# Minibinder variants against ribose 5-phosphate isomerase B

Target, bacterial ribose 5-phosphate isomerase B: MGFKKISLGSDHAGFQMKQALLDYFKAKGVAVVDVGTDSADSCDYPEYAEKAARMVPDGSVDACVLVCGSGVGMSMAANKVAGVRAFVCSEPVSARMSRLHNDCNCICLGGRMIGLEMAKAILDAWLDTDFEGGRHQRRVEQLDAIIQRNFIQ

Starting binder: SEEERRLILRFKYVDTLFRRADKAFEDGDAEAYIRLKREALEALEAIGYPALDEFPRENREELEEAERQ

The predicted pose of the binder on its target:
Amino acid sequence: MGFKKISLGSDHAGFQMKQALLDYFKAKGVAVVDVGTDSADSCDYPEYAEKAARMVPDGSVDACVLVCGSGVGMSMAANKVAGVRAFVCSEPVSARMSRLHNDCNCICLGGRMIGLEMAKAILDAWLDTDFEGGRHQRRVEQLDAIIQRNFIQ
Amino acid sequence: SEEERRLILRFKYVDTLFRRADKAFEDGDAEAYIRLKREALEALEAIGYPALDEFPRENREELEEAERQ
């Protein structure tokens, strides 16, 4: 139920948490496409955010998980990909609400802001919660339409 | 809501305890690690948040492993 395959990315600041989350997802039976980074060496987060996030609307994965220092930059980059609905999460209540009401398909974690156990608790809540639909559906559609309406050639 | 705000604060406290336990582990302070990890798990279990039913089991196994060492 829920997300069965996810893309996973980080920059150098999120690298250690990302590596630990590989074990977490394996234990949960969730398939992972790890897009990098591959080391703790300094790197630029937008590349990894885009790589992981684009796999959601293209159908390669069900959802995306991104880790950096604060999670903020990852979420900004991911939201530039049409069809991605990302946010930064630091506790399980918001993770659940993002699924119930906003059909969140990309969750961003700050590896310097929360511990690994809290990251796991966040993901437990996120993976276990389905979008409620109903009155929330129209607003999600409005949210998705913003990027199409504002594209400038 | 007010209940959601209270839950968020409780989770932030739990995170603080887990992070302090991690620091104690890194410092080689096994007694502090065990105490803080246990306190964190008890606080989390007291919340009783629905999606986290299996979470305490996994963490309790880790705690028991550490106690044996």
């Amino acid at each position: 139920m829920g997300f069965k395959k996810i893309s996973l990315g980080s920059d150098h600041a999120g690298f250690q948490m990302k590596q630990a989350l590989l074990d977490y997802f394996k234990a949960k039976g969730v398939a992972v496409v790890d897009v990098g980074t591959d080391s703790a060496d300094s790197c630029d987060y937008p590349e990894y955010a885009e790589k992981a996030a684009r796999m959601v609307p293209d159908g390669s994965v069900d959802a995306c998980v991104l880790v950096c220092g604060s999670g903020v930059g990852m979420s900004m980059a991911a939201n530039k990909v049409a069809g991605v609905r990302a946010f930064v999460c630091s506790e399980p209540v918001s993770a659940r609400m993002s699924r119930l009401h906003n059909d969140c398909n990309c969750i961003c974690l700050g590896g310097r802001m929360i511990g690994l156990e809290m990251a796991k608790a966040i993901l437990d809540a996120w993976l276990d919660t389905d979008f409620e639909g109903g009155r929330h559906q129209r607003r999600v559609e409005q949210l998705d339409a913003i990027i199409q309406r504002n594209f400038i050639q | 809501s007010e209940e959601e705000r209270r839950l968020i604060l409780r989770f932030k406290y739990v995170d603080t305890l887990f992070r302090r336990a991690d620091k104690a582990f890194e410092d080689g302070d096994a007694e502090a690690y065990i105490r803080l990890k246990r306190e964190a798990l008890e606080a989390l279990e007291a919340i009783g948040y629905p999606a986290l039913d299996e979470f305490p089991r996994e963490n309790r196994e880790e705690l028991e492993e550490a106690e044996r060492q």

All structures and effects on binding described here are predicted by computer, and none has been measured in an experiment.

## 1. Y49F

Y49F, in a loop of the binder, increases predicted affinity. Tyrosine rests against target P92, V93 and R96, and phenylalanine keeps the same partners. The mutation removes only the hydroxyl, so the contacts alone do not explain the gain. One plausible reading is that the ring does the useful work, while the hydroxyl is costly to shield from water beside proline and valine. This variant becomes the incumbent, the best design so far and the base for the next mutation.

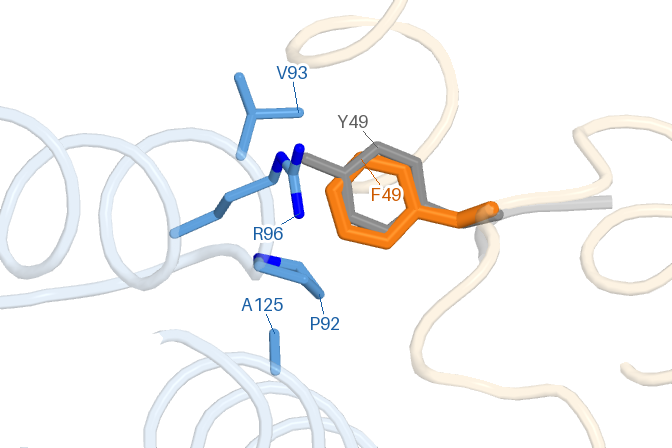
Y49F beside target P92, V93, R96 and A125, with the old side chain in gray, the new one in orange and target residues in blue. Only one of the repeated predictions is pictured each time, with dashes for its possible hydrogen bonds; a bond that most other predictions lack is treated as absent in the text.

## 2. K12F

With K12F in binder helix 1, the design ranks worse. K12 forms a hydrogen bond with target S90 in the starting model, though it only grazes that residue in the incumbent. Phenylalanine lies against both S90 and E91, while binder R19 loses its contact with target I114. A nonpolar ring may be a poor match for serine and glutamate, and the added contact brings no net benefit. K12 stays.

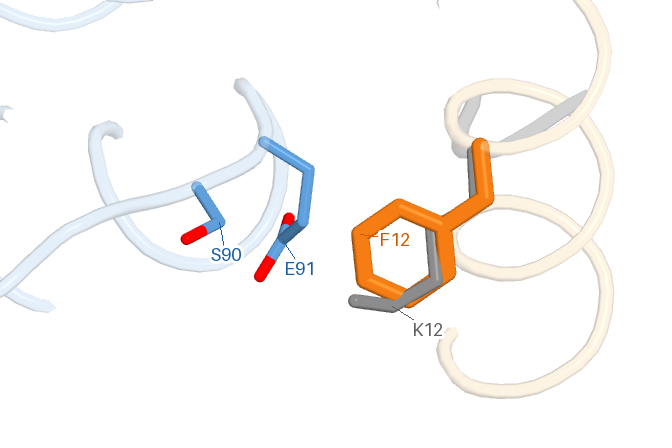
K12F with target S90 and E91.

## 3. E4Q

E4Q, near the start of binder helix 1, leaves predicted affinity essentially unchanged. Glutamate and glutamine both lean on target V93. They have similar lengths and shapes, which suggests that this contact depends on the body of the side chain and little on its charge. The incumbent keeps E4.

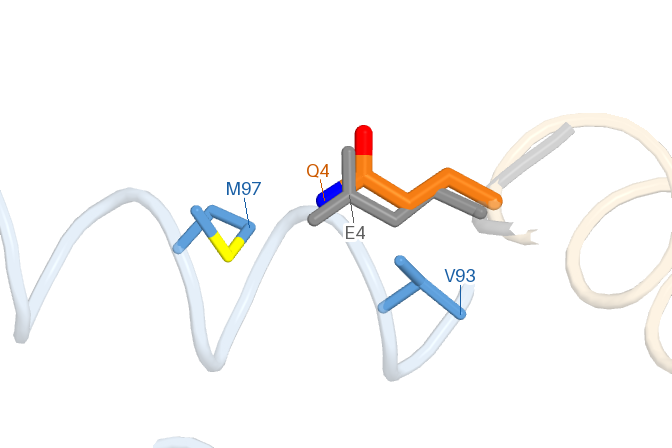
E4Q with target V93 and M97.

## 4. L52R

Predicted affinity decreases sharply with the binder loop mutation L52R. Leucine sits against target A121 and D124, whereas arginine only brushes D124 and forms no salt bridge with it. Two neighbors also lose their footing: binder A51 separates from target A125, and binder F55 from target A121. A long, charged side chain seems unable to replace leucine's compact nonpolar fit, even with an acidic residue nearby. L52 is retained.

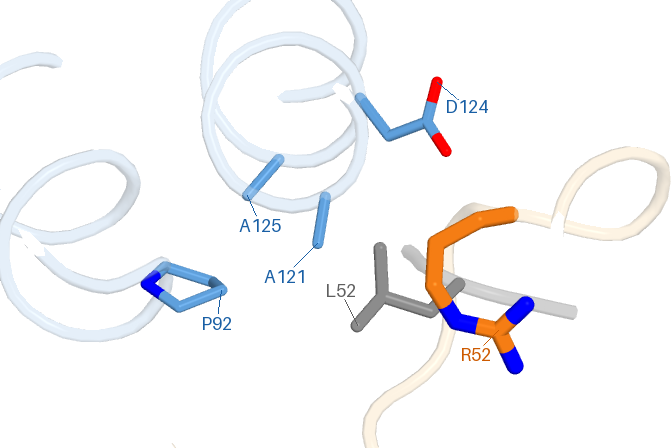
L52R with target P92, A121, D124 and A125.

## 5. D15N

The D15N variant, altered in binder helix 1, ranks worse than the incumbent. Aspartate contacts target I114 and M118 and accepts a hydrogen bond from the backbone of G115. Asparagine keeps these interactions and adds a hydrogen bond to the backbone of target M113, while binder F11 gains contact with target E91.

However, binder R19 loses its own hydrogen bond to M113 and its contact with target G115. Asparagine can donate a hydrogen bond, so it may compete with R19 for the same backbone. Removing the negative charge may also leave R19, one helical turn away, less well positioned. D15 stays.

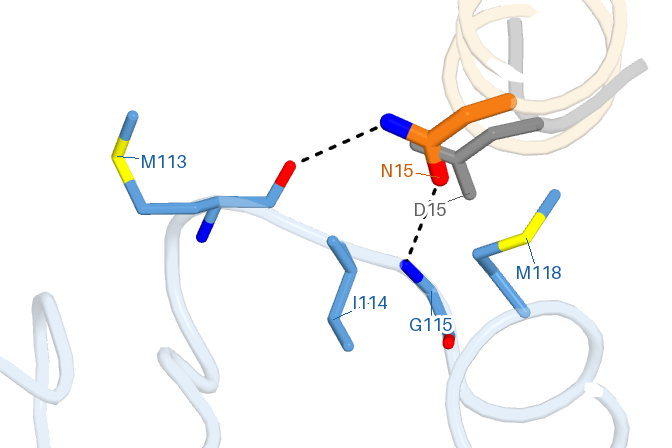
D15N with target M113, I114, G115 and M118.

## 6. L52A

L52A in the binder loop ranks far worse. Alanine gives up leucine's contact with target A121 and scarcely reaches D124, and binder A51 again parts from target A125. Since a small nonpolar residue fares poorly just as a long charged one does, the likely requirement is enough nonpolar bulk to fill the space against this target helix. The incumbent keeps its leucine.

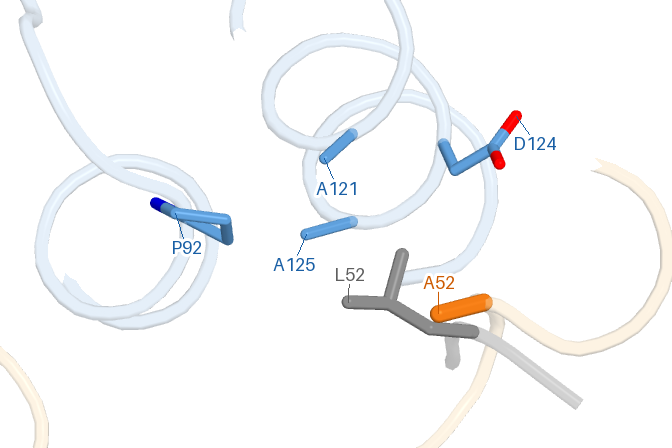
L52A with target P92, A121, D124 and A125.

## 7. I8N

I8N, in binder helix 1, causes a large decrease in predicted affinity. Isoleucine nestles against target E91 and V93. With asparagine, the binder cannot be placed reliably on the target, so there are no trustworthy new contacts to compare. A polar amide is probably a poor cover for V93, and asparagine is also less favorable within a helix. The mutation is dropped.

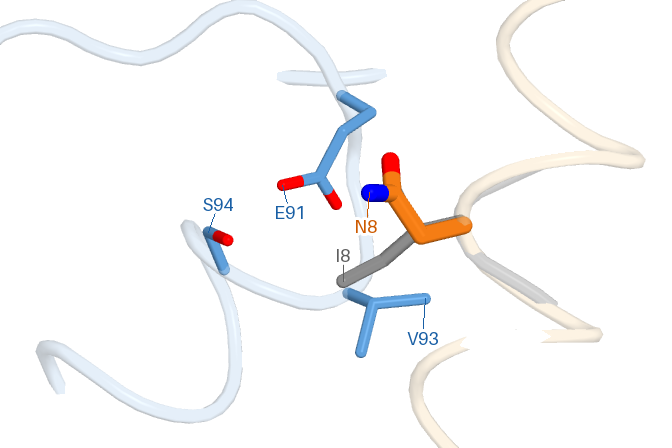
I8N laid onto the earlier design's pose, with target E91, V93 and S94.

## 8. F55L

F55L, in binder helix 3, causes a large increase in predicted affinity. Phenylalanine spans target E117, K120 and A121, while leucine keeps to K120 and A121. Binder A51 also loses contact with target A125, which suggests that this same loss was not the main problem in the L52 variants.

The improvement comes with a smaller footprint, and the contacts do not establish its cause. Leucine may fit more easily over the alanine and the hydrocarbon stem of the lysine, without crowding the charged E117. This variant is the new incumbent, carrying Y49F and F55L.

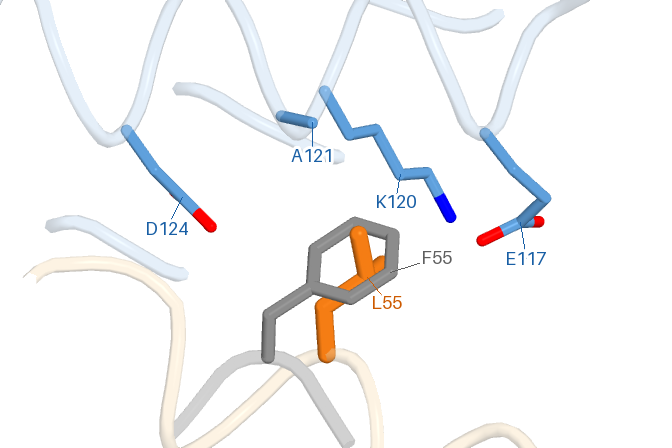
F55L with target E117, K120, A121 and D124.

## 9. F11K

The design ranks far worse with F11K in binder helix 1. Phenylalanine covers a nonpolar patch formed by target P92, V93 and M118, and the lysine variant yields no dependable binding arrangement. Lysine lacks the broad ring and brings a charge that none of these residues can balance, either of which could explain the decline. F11 stays.

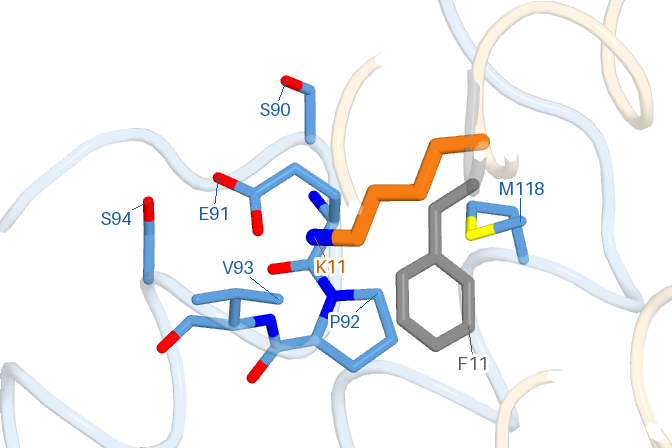
F11K laid onto the earlier design's pose, with target S90, E91, P92, V93, S94 and M118.

## 10. F11V

At the same binder position, F11V decreases predicted affinity by a wide margin. The ring's contacts with target P92, V93 and M118 give way to a model in which the binder's placement is uncertain. Valine is nonpolar but short, so hydrophobic character alone appears insufficient: the side chain probably has to reach across the patch. The incumbent is unchanged.

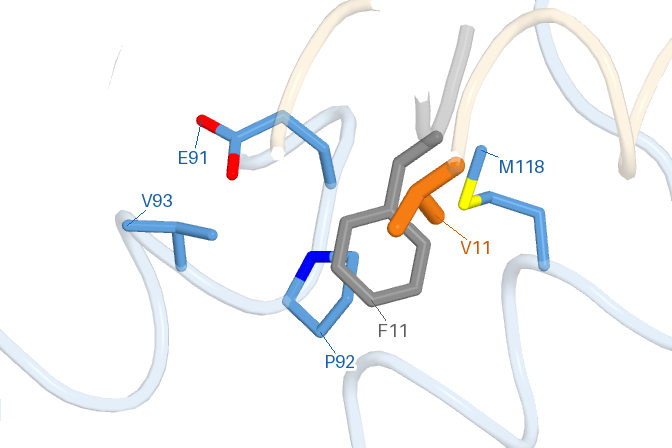
F11V with target E91, P92, V93 and M118.

## 11. F11Y

F11Y also ranks far worse. Tyrosine preserves the binder's contacts from this position to target P92, V93 and M118, but binder F49 loses its contact with V93. F11 and F49 share this part of the target, so an extra hydroxyl could crowd their arrangement or be buried without a hydrogen bond partner. Keeping the same neighbors evidently does not guarantee the same fit. Phenylalanine remains.

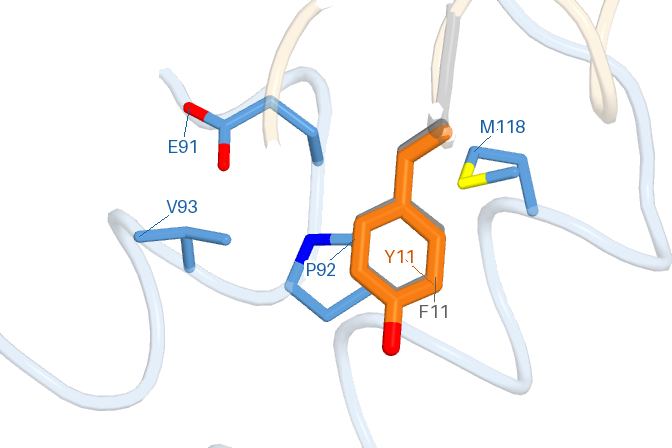
F11Y with target E91, P92, V93 and M118.

## 12. I8L

Predicted affinity decreases with I8L in binder helix 1. Leucine touches target E91 and V93, as isoleucine does. Elsewhere, binder E62 no longer sits close to the similarly charged target E117, which should be harmless or helpful, so the contacts do not account for the result. Isoleucine branches nearer the backbone and may fit this surface more closely. The smaller penalty than with asparagine suggests that nonpolar character matters first and shape second. I8 is kept.

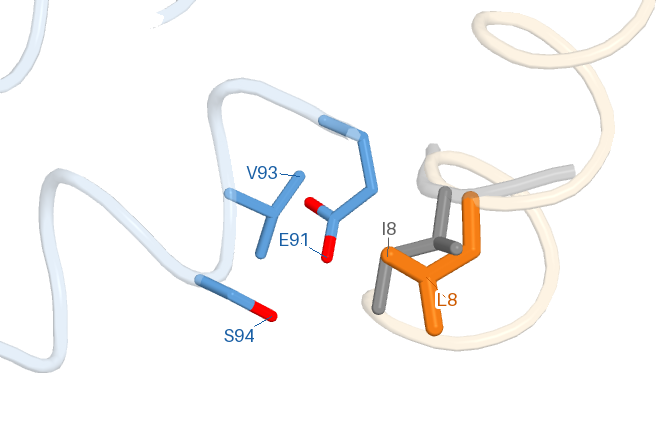
I8L with target E91, V93 and S94.

## 13. K23R and E62K

Together, K23R in binder helix 1 and E62K in binder helix 3 rank about the same as the incumbent. Position 23 has no persistent contact with the target as either lysine or arginine. At position 62, lysine replaces an unfavorable pairing with target E117 by a salt bridge, but it also approaches the positive target K120. One repulsion may simply have been traded for another, although the effects of the two mutations cannot be separated. Neither is carried forward.

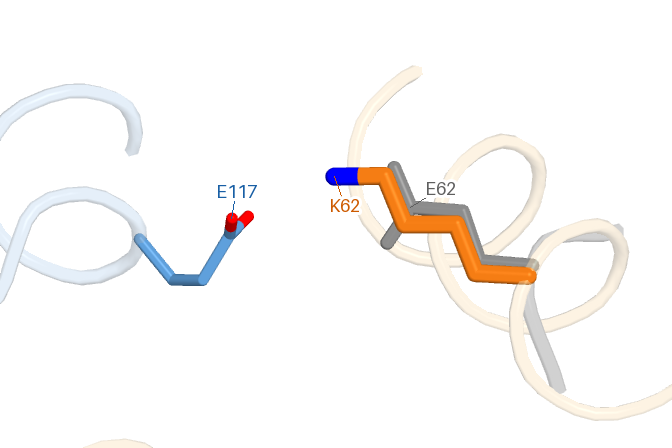
E62K with target E117.

## 14. F18L

F18L, in binder helix 1, brings a steep decrease in predicted affinity. Both side chains contact target E117, but the surrounding interface changes. Binder E4 gains contact with target M97, and binder K37 forms a salt bridge with E117. Meanwhile, binder L7 leaves target V93, and binder L55 leaves target K120 and A121.

Changes this widespread suggest that the ring helps set how the binder's helices sit on the target. The new salt bridge does not appear to compensate for the lost nonpolar contacts. F18 stays.

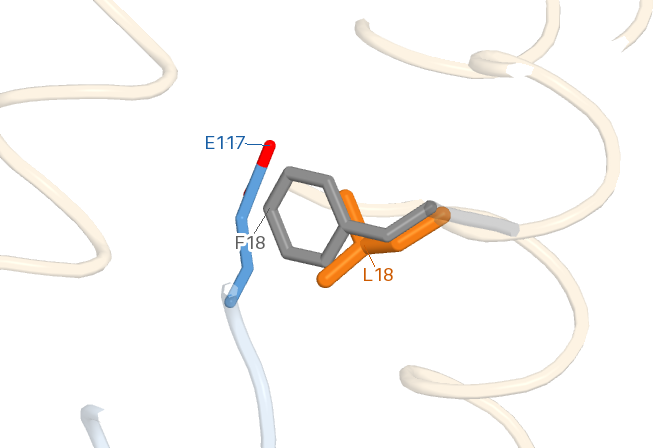
F18L with target E117.

## 15. F49L

The binder loop variant F49L ranks far worse. Phenylalanine reaches target P92, V93 and R96, whereas leucine makes no lasting contact with the target. Leucine is shorter and lacks a flat face to lay against the proline and arginine, which may be why it disengages. The substitution that helps at binder position 55 does not transfer to this site, and F49 is retained.

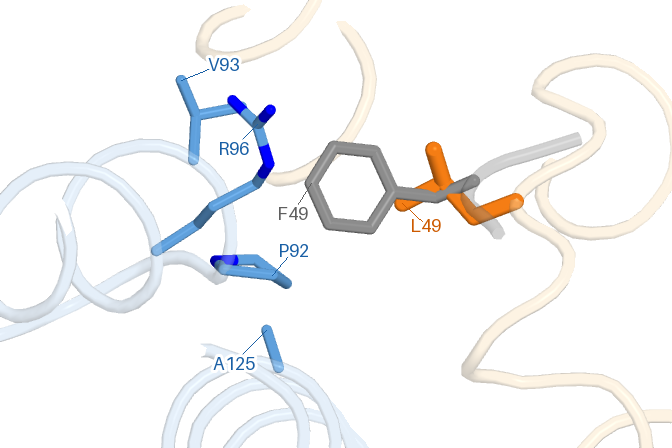
F49L with target P92, V93, R96 and A125.

## 16. F49V

With F49V in the binder, predicted affinity again decreases greatly. Valine, shorter still, maintains none of the ring's contacts with target P92, V93 and R96. Tyrosine and phenylalanine both engage these residues, while neither aliphatic replacement does, pointing to a need for the reach and shape of an aromatic ring. The incumbent stands.

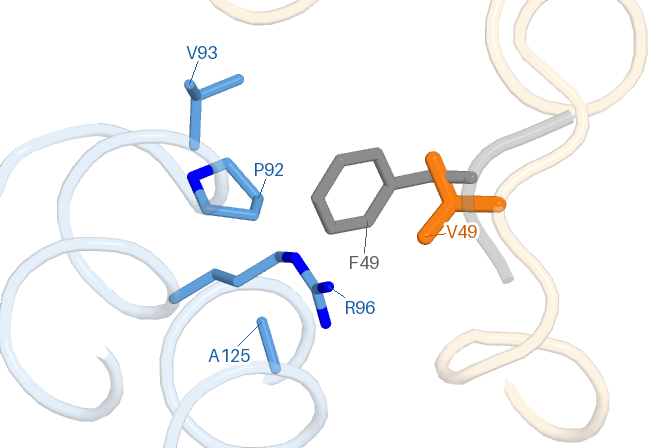
F49V with target P92, V93, R96 and A125.

## 17. F49V and A51K

Combining F49V with A51K, both in the binder loop, ranks far worse than the incumbent. V49 again fails to engage the target. A51 touches target D128, and lysine keeps that contact and adds a salt bridge, but it also comes near the positive target R96. F49V alone already carries a large penalty, so the lost ring is a sufficient explanation. A51K does not rescue it, and its effect alongside F49 is unknown. Both mutations are dropped.

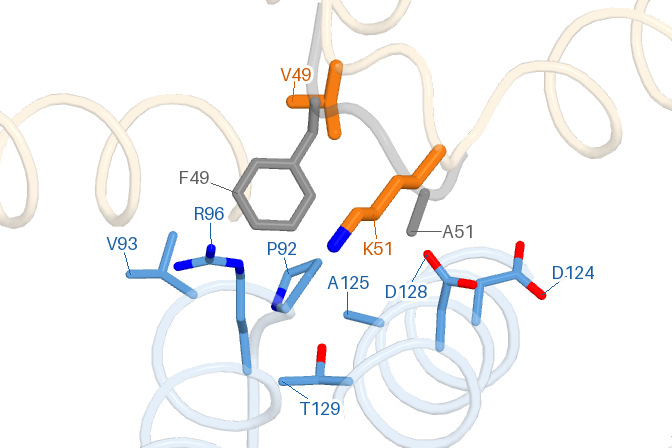
A51K and F49V with target P92, V93, R96, D124, A125, D128 and T129.

## 18. F11Q

F11Q in binder helix 1 produces a large decrease in predicted affinity. Where phenylalanine lies over target P92, V93 and M118, glutamine leaves the binder without a well-defined position. Glutamine is uncharged and longer than valine, but it is polar and flexible. Taken with lysine, valine and tyrosine, this suggests that the site needs a side chain that is both large and entirely nonpolar. F11 stays.

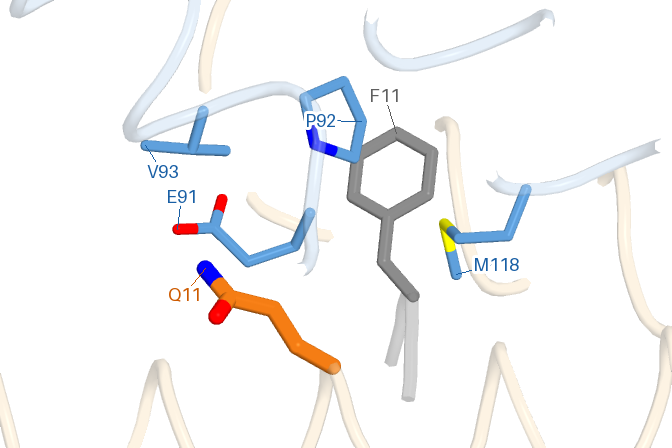
F11Q with target E91, P92, V93 and M118.

## 19. L36Y and P56S

L36Y in binder helix 2 and P56S in binder helix 3 together increase predicted affinity. Neither position is in sustained contact with the target before or after, so direct contacts do not explain the gain. Tyrosine could alter packing within the binder, and replacing proline could relax helix 3 next to L55. These are only possibilities, and neither mutation can be credited individually. Both enter the incumbent.

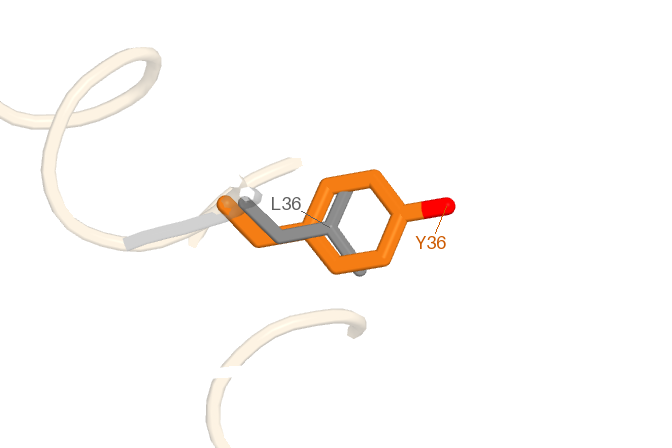
L36Y, with no target residue close enough to be drawn.

## The resulting design

The best design overall carries L36Y, Y49F, F55L and P56S: SEEERRLILRFKYVDTLFRRADKAFEDGDAEAYIRYKREALEALEAIGFPALDELSRENREELEEAERQ

It ranks far better than the starting binder, and its interface is predicted with confidence. Most of the original contacts persist. Relative to the start, binder E54 now forms a salt bridge with target K28, binder R19 adds a hydrogen bond to the backbone of target R112, and binder E4 also reaches target M97. None of these gains is tied to a particular mutation.

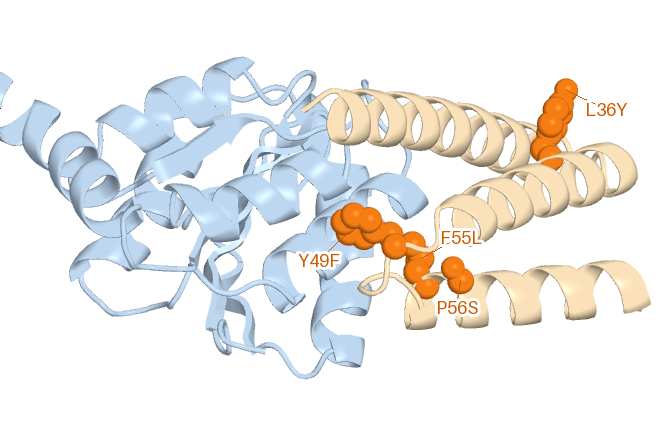
The final complex, with the target in pale blue, the binder in pale orange and side chains that differ from the start as orange spheres.

## What this target wants from a binder

The predictions favor closely fitted nonpolar side chains on the patch around target P92, V93 and M118. Phenylalanine is preferred at binder positions 11 and 49, where both smaller residues and an added hydroxyl rank worse. Isoleucine is preferred at position 8, beside target E91 and V93.

Along the target helix bearing E117, K120, A121 and D124, the predictions favor leucine at binder positions 52 and 55 and phenylalanine at 18. Size has to be judged site by site, since leucine is expected to improve on phenylalanine at 55 but to weaken binding at 18 and 49.

At the target loop from R112 to G115, the favored arrangement has binder D15 and R19 forming hydrogen bonds to the backbone. Lysine is preferred to a ring at binder position 12, while position 4 accepts either glutamate or glutamine. Positions away from the interface, such as 36 and 56 together, can also affect predicted affinity.

The predictions argue against putting polar or charged groups at binder positions 8, 11 and 52, shrinking the side chains at 11, 18, 49 and 52, or giving up nonpolar contact for a salt bridge. No variant whose mutations introduce a salt bridge and are then rejected or left level gives grounds for expecting charge pairing to replace a good fit on this target.